# Mutating a minibinder against an EthD domain-containing protein

The target is an EthD domain-containing protein from the Terrabacteria group, and the chain shown may be just one domain of it.

Target sequence: MIKYIALYRKPADAEAFDEAYFASHLPIAAKTPGLLRAEVAKVSRVFVPGFLGEQEPHLVAEMYFESEQALKAAFASPEWQAAGANLTEIGGMDLVAMFAAEVVEG

The site is mostly helical, running from target Glu68 to Asp94, with neighboring strand residues such as Tyr4 and Val96. The binder, a 92-residue minibinder, faces it with its first two helices.

Starting binder: HRKSAAERAAYRARVARLIRESFRIMGEALRLARRSGSEPLQRRADRIHRKLMDLVYEIGWSDDDEDQPEQERQLDEMFEELQRFLAELRAQ

Predicted structure:
Amino acid sequence: MIKYIALYRKPADAEAFDEAYFASHLPIAAKTPGLLRAEVAKVSRVFVPGFLGEQEPHLVAEMYFESEQALKAAFASPEWQAAGANLTEIGGMDLVAMFAAEVVEG
Amino acid sequence: HRKSAAERAAYRARVARLIRESFRIMGEALRLARRSGSEPLQRRADRIHRKLMDLVYEIGWSDDDEDQPEQERQLDEMFEELQRFLAELRAQ
Repeated sequence: MIKYIALYRKPADAEAFDEAYFASHLPIAAKTPGLLRAEVAKVSRVFVPGFLGEQEPHLVAEMYFESEQALKAAFASPEWQAAGANLTEIGGMDLVAMFAAEVVEG
Repeated sequence: HRKSAAERAAYRARVARLIRESFRIMGEALRLARRSGSEPLQRRADRIHRKLMDLVYEIGWSDDDEDQPEQERQLDEMFEELQRFLAELRAQ
């Protein structure tokens, strides 16, 4: 099992970003083929400010897929591409660090 | 000939900057294309965004140091295409 992880840094207008993210981006992304589940969390506390750089973390999305092959197929899907275009349009690509991680013991 | 650690770091830094700036321009292009009401411009914006995303993922899955100059050329070409498209949209 593999996760696609999107870590968003704090936007200039966090309320506007969160509204756009939850109202438009997440529903589009949720349609992605092969997506097993999505977990989205708002960062509530940063224990070591500045450790990750000047912009603190704000929101974390974790999206689960059966395999690396399933994740690659999702990247090619119209649903994922629509989610990516939406994220780009709302300014999320300026905030995000994205990476894939293997679930150990999953 | 393998690249040094410093050369690899410089490559990664440049690639990251190009990708971030490309998405910044792409976001503006998507917004302008949508506001234009033009289906052809919206389709072109979507096509360019798909190409950008595909290139970013191709780079992310690549492990081969020998492919770095080609990836940089592709990013440079994409960035120039984006700048031209944005200029066209602003001239509408």

All structures and binding effects described here are computed, with none measured. Each variant is compared with the baseline, the best design up to that point.

## Trp61Phe

Binder Trp61, on helix 2, lies against target Glu68, Leu71, Lys72 and Phe75. With phenylalanine there, the design ranks worse. The smaller ring loses Leu71, suggesting that this patch suits the reach of an indole.

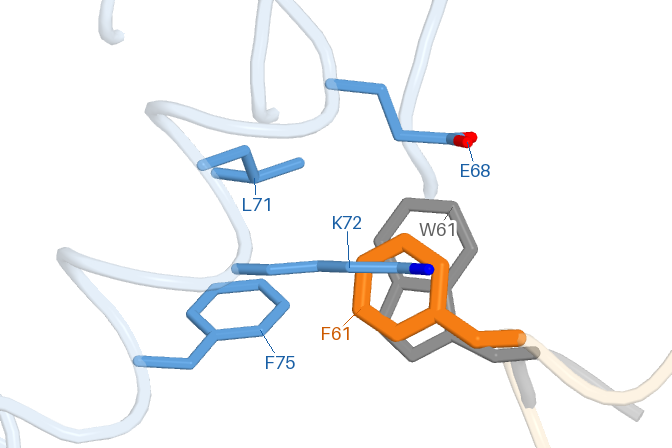
Trp61Phe beside target Glu68, Leu71, Lys72 and Phe75, with the old side chain gray, the new one orange and target residues blue. Dashes in these pictures mark polar contacts in a single prediction; the text goes by what most predictions agree on, which may be fewer bonds.

## Arg50Asp and Leu55Ile

On binder helix 2, Arg50 rests on target Gln81, while Leu55 has no lasting target contact. The pair of mutations is predicted to be harmless. Asp50 only grazes Gln81 and Ile55 stays off the target, so close packing on Gln81 seems dispensable here.

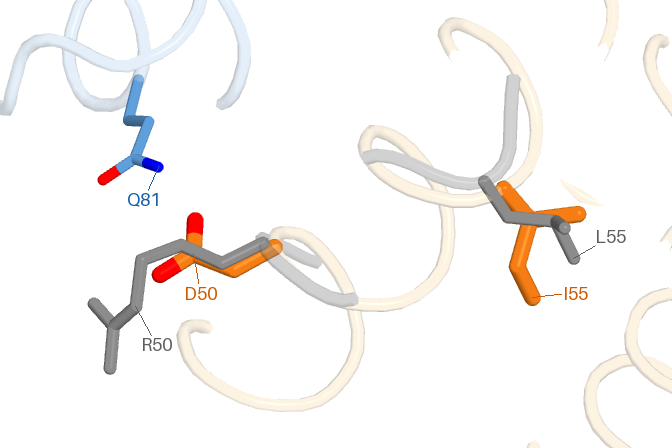
Arg50Asp and Leu55Ile, with target Gln81.

## Lys3Phe

Binder Lys3 sits in a loop, off the interface. Replacing it leaves the ranking about the same, probably because phenylalanine finds no target contact either.

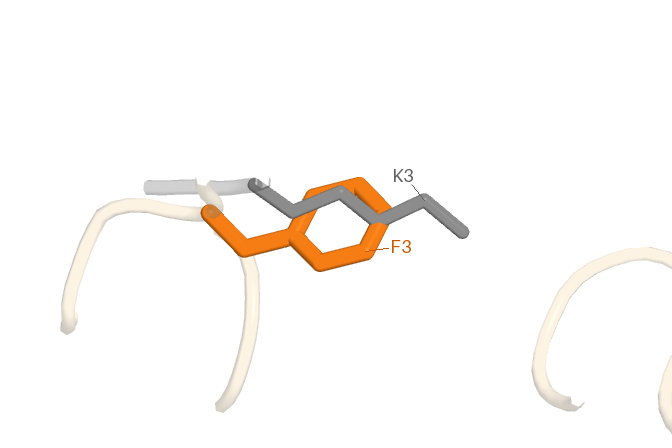
Lys3Phe, with no target residue near enough to draw.

## Phe23Tyr and Trp61Glu

Binder Phe23, on helix 1, touches target Met93, and Trp61 covers the patch around Leu71 and Phe75. The modelled interaction gets weaker. Tyr23 adds Thr88 and binder Met53 reaches target Gly84, but Glu61 merely brushes Lys72. Lost aromatic packing is the likely cost, though the mutations are not separated here.

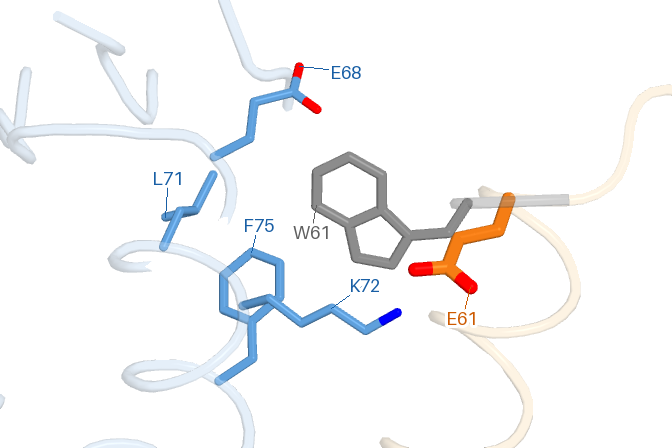
Trp61Glu, with target Glu68, Leu71, Lys72 and Phe75.

## Pro40Ala, Met53Gln and Asp67Arg

Binder Pro40 and Met53 lie in helix 2 and Asp67 in a loop, none steadily touching the target. This variant ranks better, and all three mutations enter the baseline.

Gln53 lightly meets target Trp80, Gln81 and Gly84, and binder Phe23 gains Thr88. Ala40 and Arg67 make no steady contact, although alanine generally suits a helix better than proline. No single mutation can take the credit.

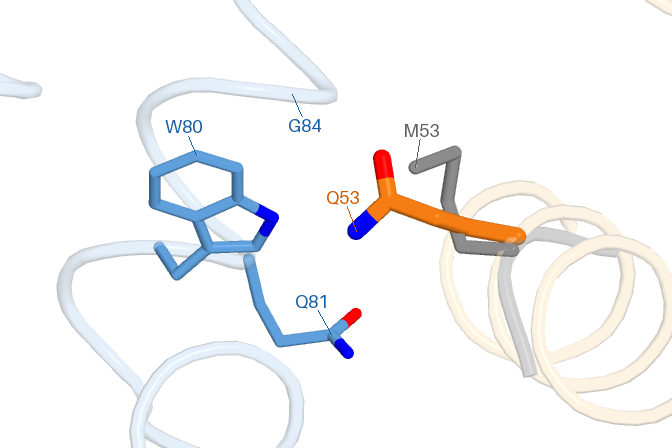
Met53Gln, with target Trp80, Gln81 and Gly84.

## His49Phe

Binder His49, on helix 2, sits against target Gly84, Ala85 and Thr88, hydrogen bonding to Thr88 and the Gly84 backbone. The mutation is predicted to be harmful. Phe49 keeps the packing on Gly84 and Ala85 but has no ring nitrogens for hydrogen bonding, and both it and binder Phe23 lose Thr88. This spot appears to need polar atoms as well as bulk.

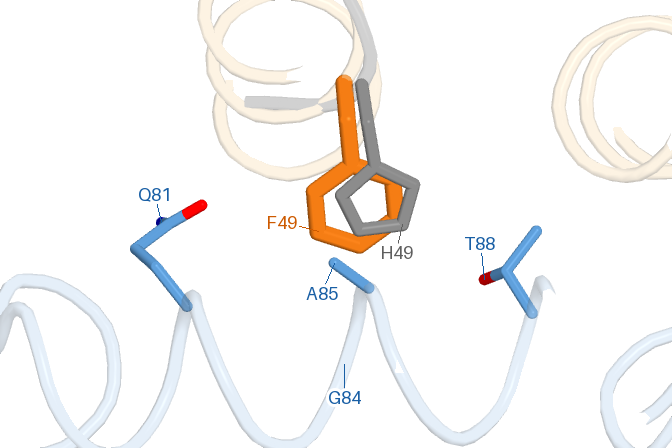
His49Phe, with target Gln81, Gly84, Ala85 and Thr88.

## Phe23Leu and Asp46Tyr

Binder Phe23 now spans target Thr88 and Met93, while Asp46, on helix 2, skims Ala85. The variant ranks far worse. Leu23 retains only Met93, Tyr46 presses on Ala85, and binder His49 loses its bond to the Gly84 backbone. Less coverage at 23 or crowding at 46 could be responsible.

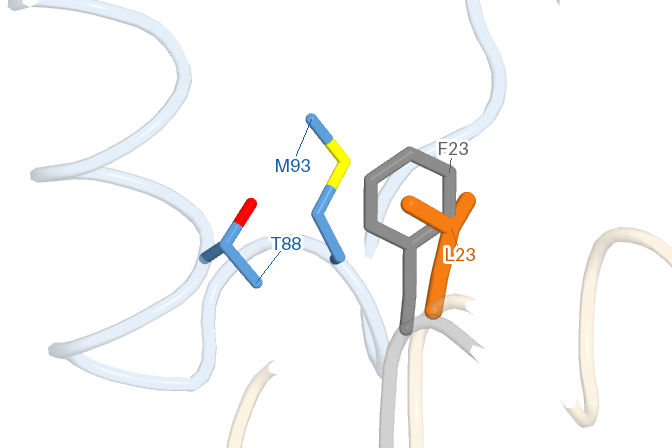
Phe23Leu, with target Thr88 and Met93.

## Arg50Lys

Binder Arg50 leans on target Gln81. With lysine, the modelled interaction gets stronger, and the mutation joins the baseline. Lys50 keeps both the positive charge and the Gln81 packing, so the contacts do not explain the gain.

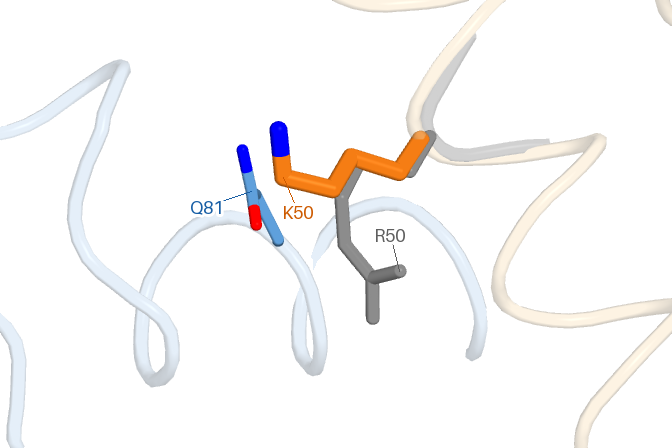
Arg50Lys, with target Gln81.

## Trp61Phe with Lys50 in place

Binder Trp61 still contacts target Glu68, Leu71, Lys72 and Phe75. The substitution ranks worse on this baseline too. Binder Tyr57 gains packing on Trp80 and Phe23 loses Thr88, but the recurring loss of Leu71 again points to ring size.

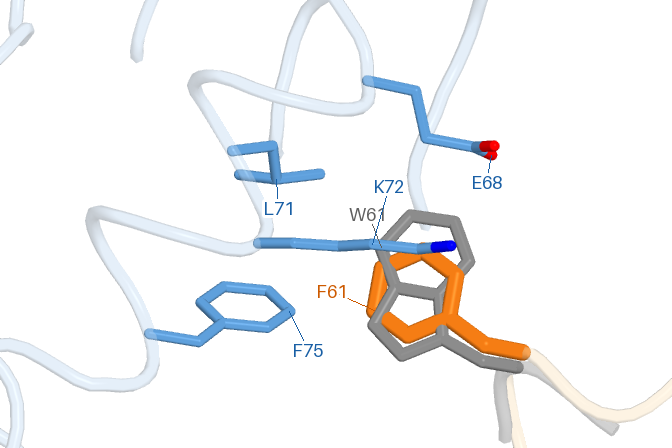
Trp61Phe, with target Glu68, Leu71, Lys72 and Phe75.

## Arg20Tyr and Asp46Ile

Binder Arg20, on helix 1, lies near the like charge of target Arg9, and Asp46 has no steady contact in this baseline. Together the mutations are predicted to be helpful, and both are carried forward.

Tyr20 hydrogen bonds to the backbone of target Val96, Ile46 grazes Ala85, and binder Tyr57 gains packing on Trp80. Relief of charge repulsion and a nonpolar neighbor for Ala85 are both plausible reasons.

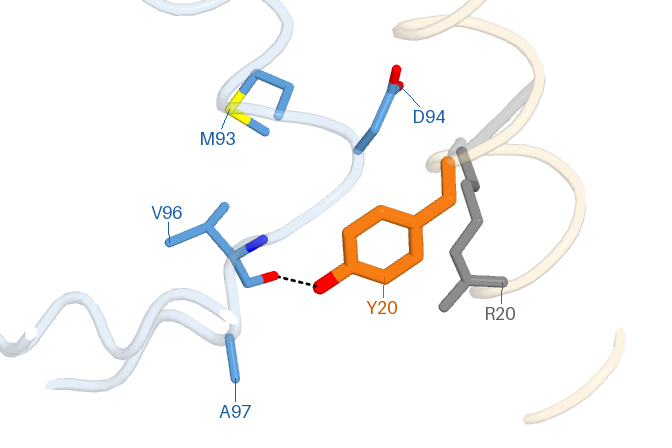
Arg20Tyr, with target Met93, Asp94, Val96 and Ala97.

## Tyr20Arg

This reversal removes binder Tyr20, which bonds to the target's Val96 backbone, and retains Ile46. The ranking is essentially unchanged, although the bond goes and arginine again approaches target Arg9. The preceding gain may therefore owe more to Ile46 than to Tyr20, which stays in the baseline.

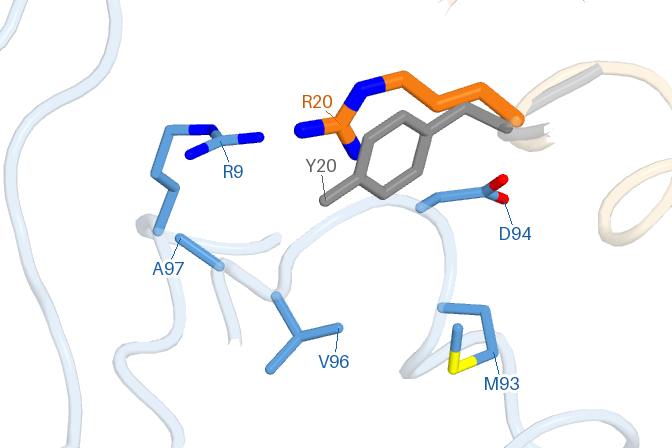
Tyr20Arg, with target Arg9, Met93, Asp94, Val96 and Ala97.

## Tyr57Met

Binder Tyr57, on helix 2, lies against target Phe75 and Trp80 and hydrogen bonds to the latter. The mutation is predicted to be harmless. Met57 keeps only Phe75, which suggests that nonpolar cover of that ring is enough.

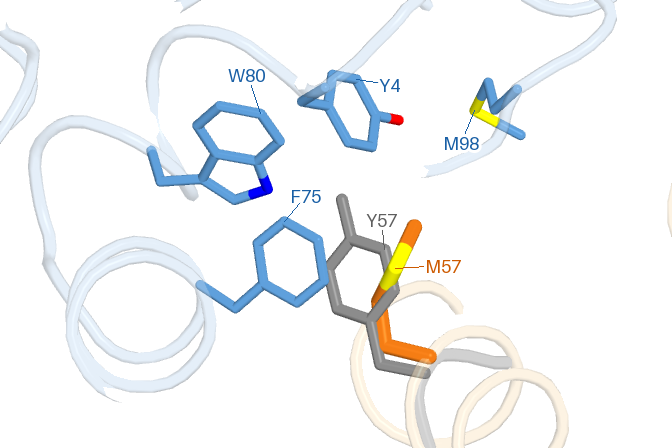
Tyr57Met, with target Tyr4, Phe75, Trp80 and Met98.

## Gln53Tyr and Asp54Ile

Binder Gln53 brushes target Trp80, Gln81 and Gly84, and its neighbor Asp54 brushes Gln81. The modelled interaction gets much weaker.

Tyr53 packs against Phe75, Trp80 and Gly84 and hydrogen bonds to Trp80, while binder Tyr57 loses its own bond there. Ile54 still only grazes Gln81. Since Tyr57Met gives up that bond harmlessly, crowding at 53 or a poorly suited isoleucine at 54 seems likelier. More contact need not mean a better design.

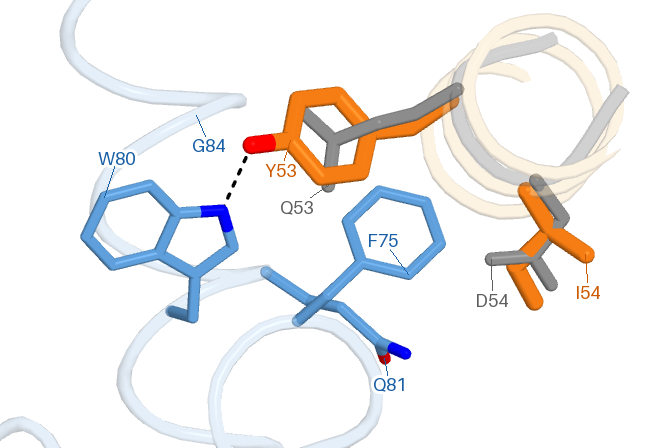
Gln53Tyr and Asp54Ile, with target Phe75, Trp80, Gln81 and Gly84.

## Tyr20Arg, Trp61Phe and Glu80Pro

Binder Tyr20 bonds to the Val96 backbone, Trp61 covers its usual patch, and Glu80, on helix 3, is off the interface. The combination ranks level with the baseline.

This time Phe61 keeps Leu71, which may be why it is tolerated, and Pro80 stays clear of the target. Arg20, though near target Arg9, bonds to the Met93 and Asp94 backbones. Binder Arg24 gains a salt bridge with Asp94 and Arg31 packs against Glu89, perhaps offsetting the loss of Met26's packing on Thr88 and His49's bond to Gly84.

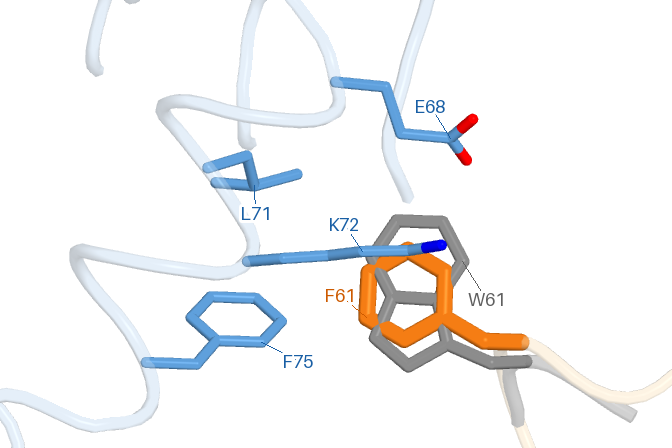
Trp61Phe, with target Glu68, Leu71, Lys72 and Phe75.

## Met26Tyr, Lys50Trp and Asp54Gln

Binder Met26, on helix 1, touches target Thr88, while Lys50 rests on Gln81 and Asp54 skims it. The variant ranks far worse. Its position on the target is too uncertain for contacts to be read. The bulky new rings may not fit, but the cause is unresolved.

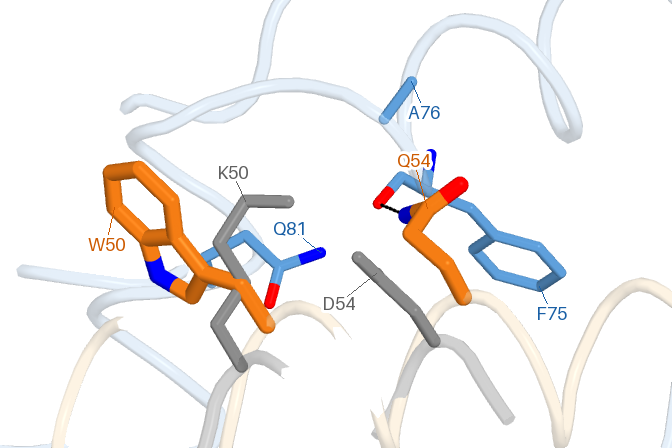
Lys50Trp and Asp54Gln, with target Phe75, Ala76 and Gln81.

## Met78Leu

Binder Met78, on helix 3, has no lasting target contact. The swap is predicted to be neutral. Leucine is similarly nonpolar and also stays away from the target.

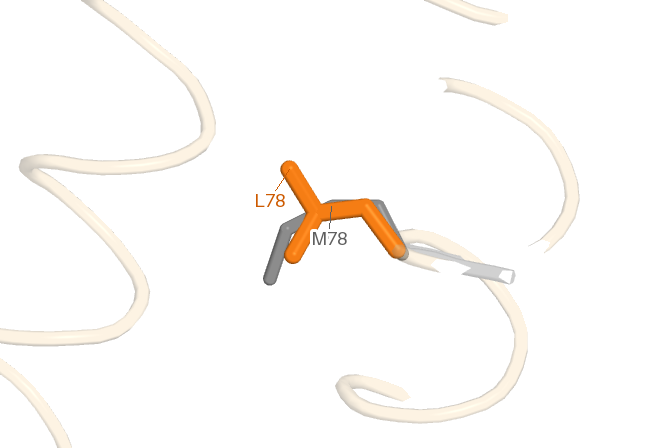
Met78Leu, with no target residue within drawing range.

## Arg31Ser, His49Val and Tyr57Met

Binder Arg31, on helix 1, hydrogen bonds to the target's Glu89 backbone, His49 bonds to Gly84 and Thr88, and Tyr57 meets Phe75 and Trp80. Together the mutations are predicted to be very harmful.

Ser31 hardly reaches Glu89, Val49 keeps only Ala85, and Met57 only Phe75. Binder Gln53 gains packing on Gly84 and a bond to the Gln81 backbone. As Tyr57Met alone is tolerated, the lost hydrogen bonds at 31 and 49 are the likelier causes.

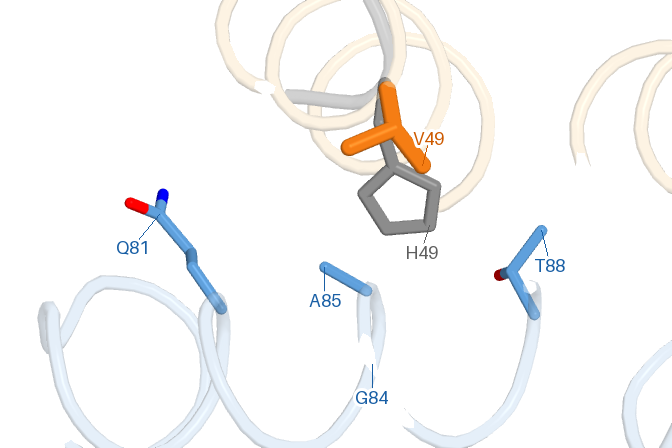
His49Val, with target Gln81, Gly84, Ala85 and Thr88.

## Trp61Glu

Binder Trp61, resting on target Glu68, Leu71, Lys72 and Phe75, is the only residue changed. The design ranks worse. Glu61 forms a salt bridge with Lys72 but loses the packing, and an exposed ion pair apparently cannot replace that nonpolar surface.

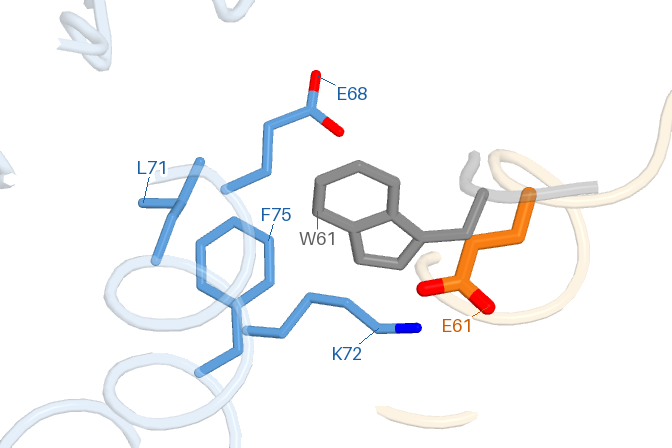
Trp61Glu, with target Glu68, Leu71, Lys72 and Phe75.

## The resulting design

The best design carries Arg20Tyr, Pro40Ala, Asp46Ile, Arg50Lys, Met53Gln and Asp67Arg. It ranks far better than the start, and its interface is predicted with confidence.

Final binder: HRKSAAERAAYRARVARLIYESFRIMGEALRLARRSGSEALQRRAIRIHKKLQDLVYEIGWSDDDERQPEQERQLDEMFEELQRFLAELRAQ

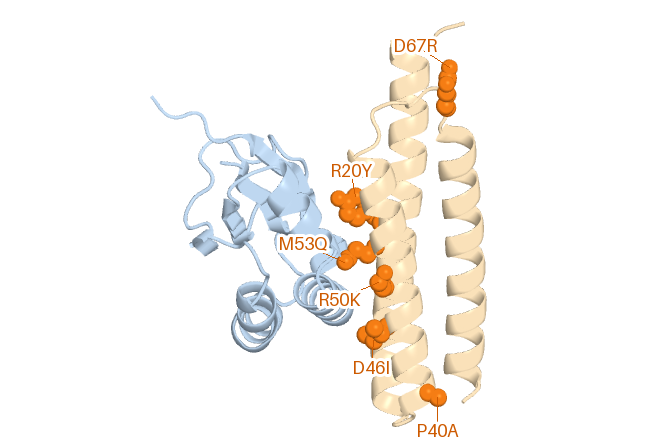
The final complex, with the target pale blue, the binder pale orange and side chains that differ from the start as orange spheres.

## What this target wants

On binder helix 2, the predictions favor tryptophan at 61, reaching target Leu71 and Phe75, and histidine at 49, hydrogen bonding to Gly84 and Thr88. Position 57 accepts tyrosine or methionine against Phe75. Lysine is preferred to arginine at 50, while Ile46 and Gln53 have support as parts of favorable combinations.

On helix 1, the modelled interface rests on Phe23 against target Met93, Met26 and Leu30 against Thr88, and Arg31 and Arg34 at Glu89, though none is tested alone. Position 20 takes tyrosine or arginine.

The predictions argue against replacing His49 with a nonpolar residue or trading Trp61 for a smaller ring or an acid. They also suggest caution with large aromatics at 26, 46, 50 and 53, each of which appears only in a combination that ranks far worse.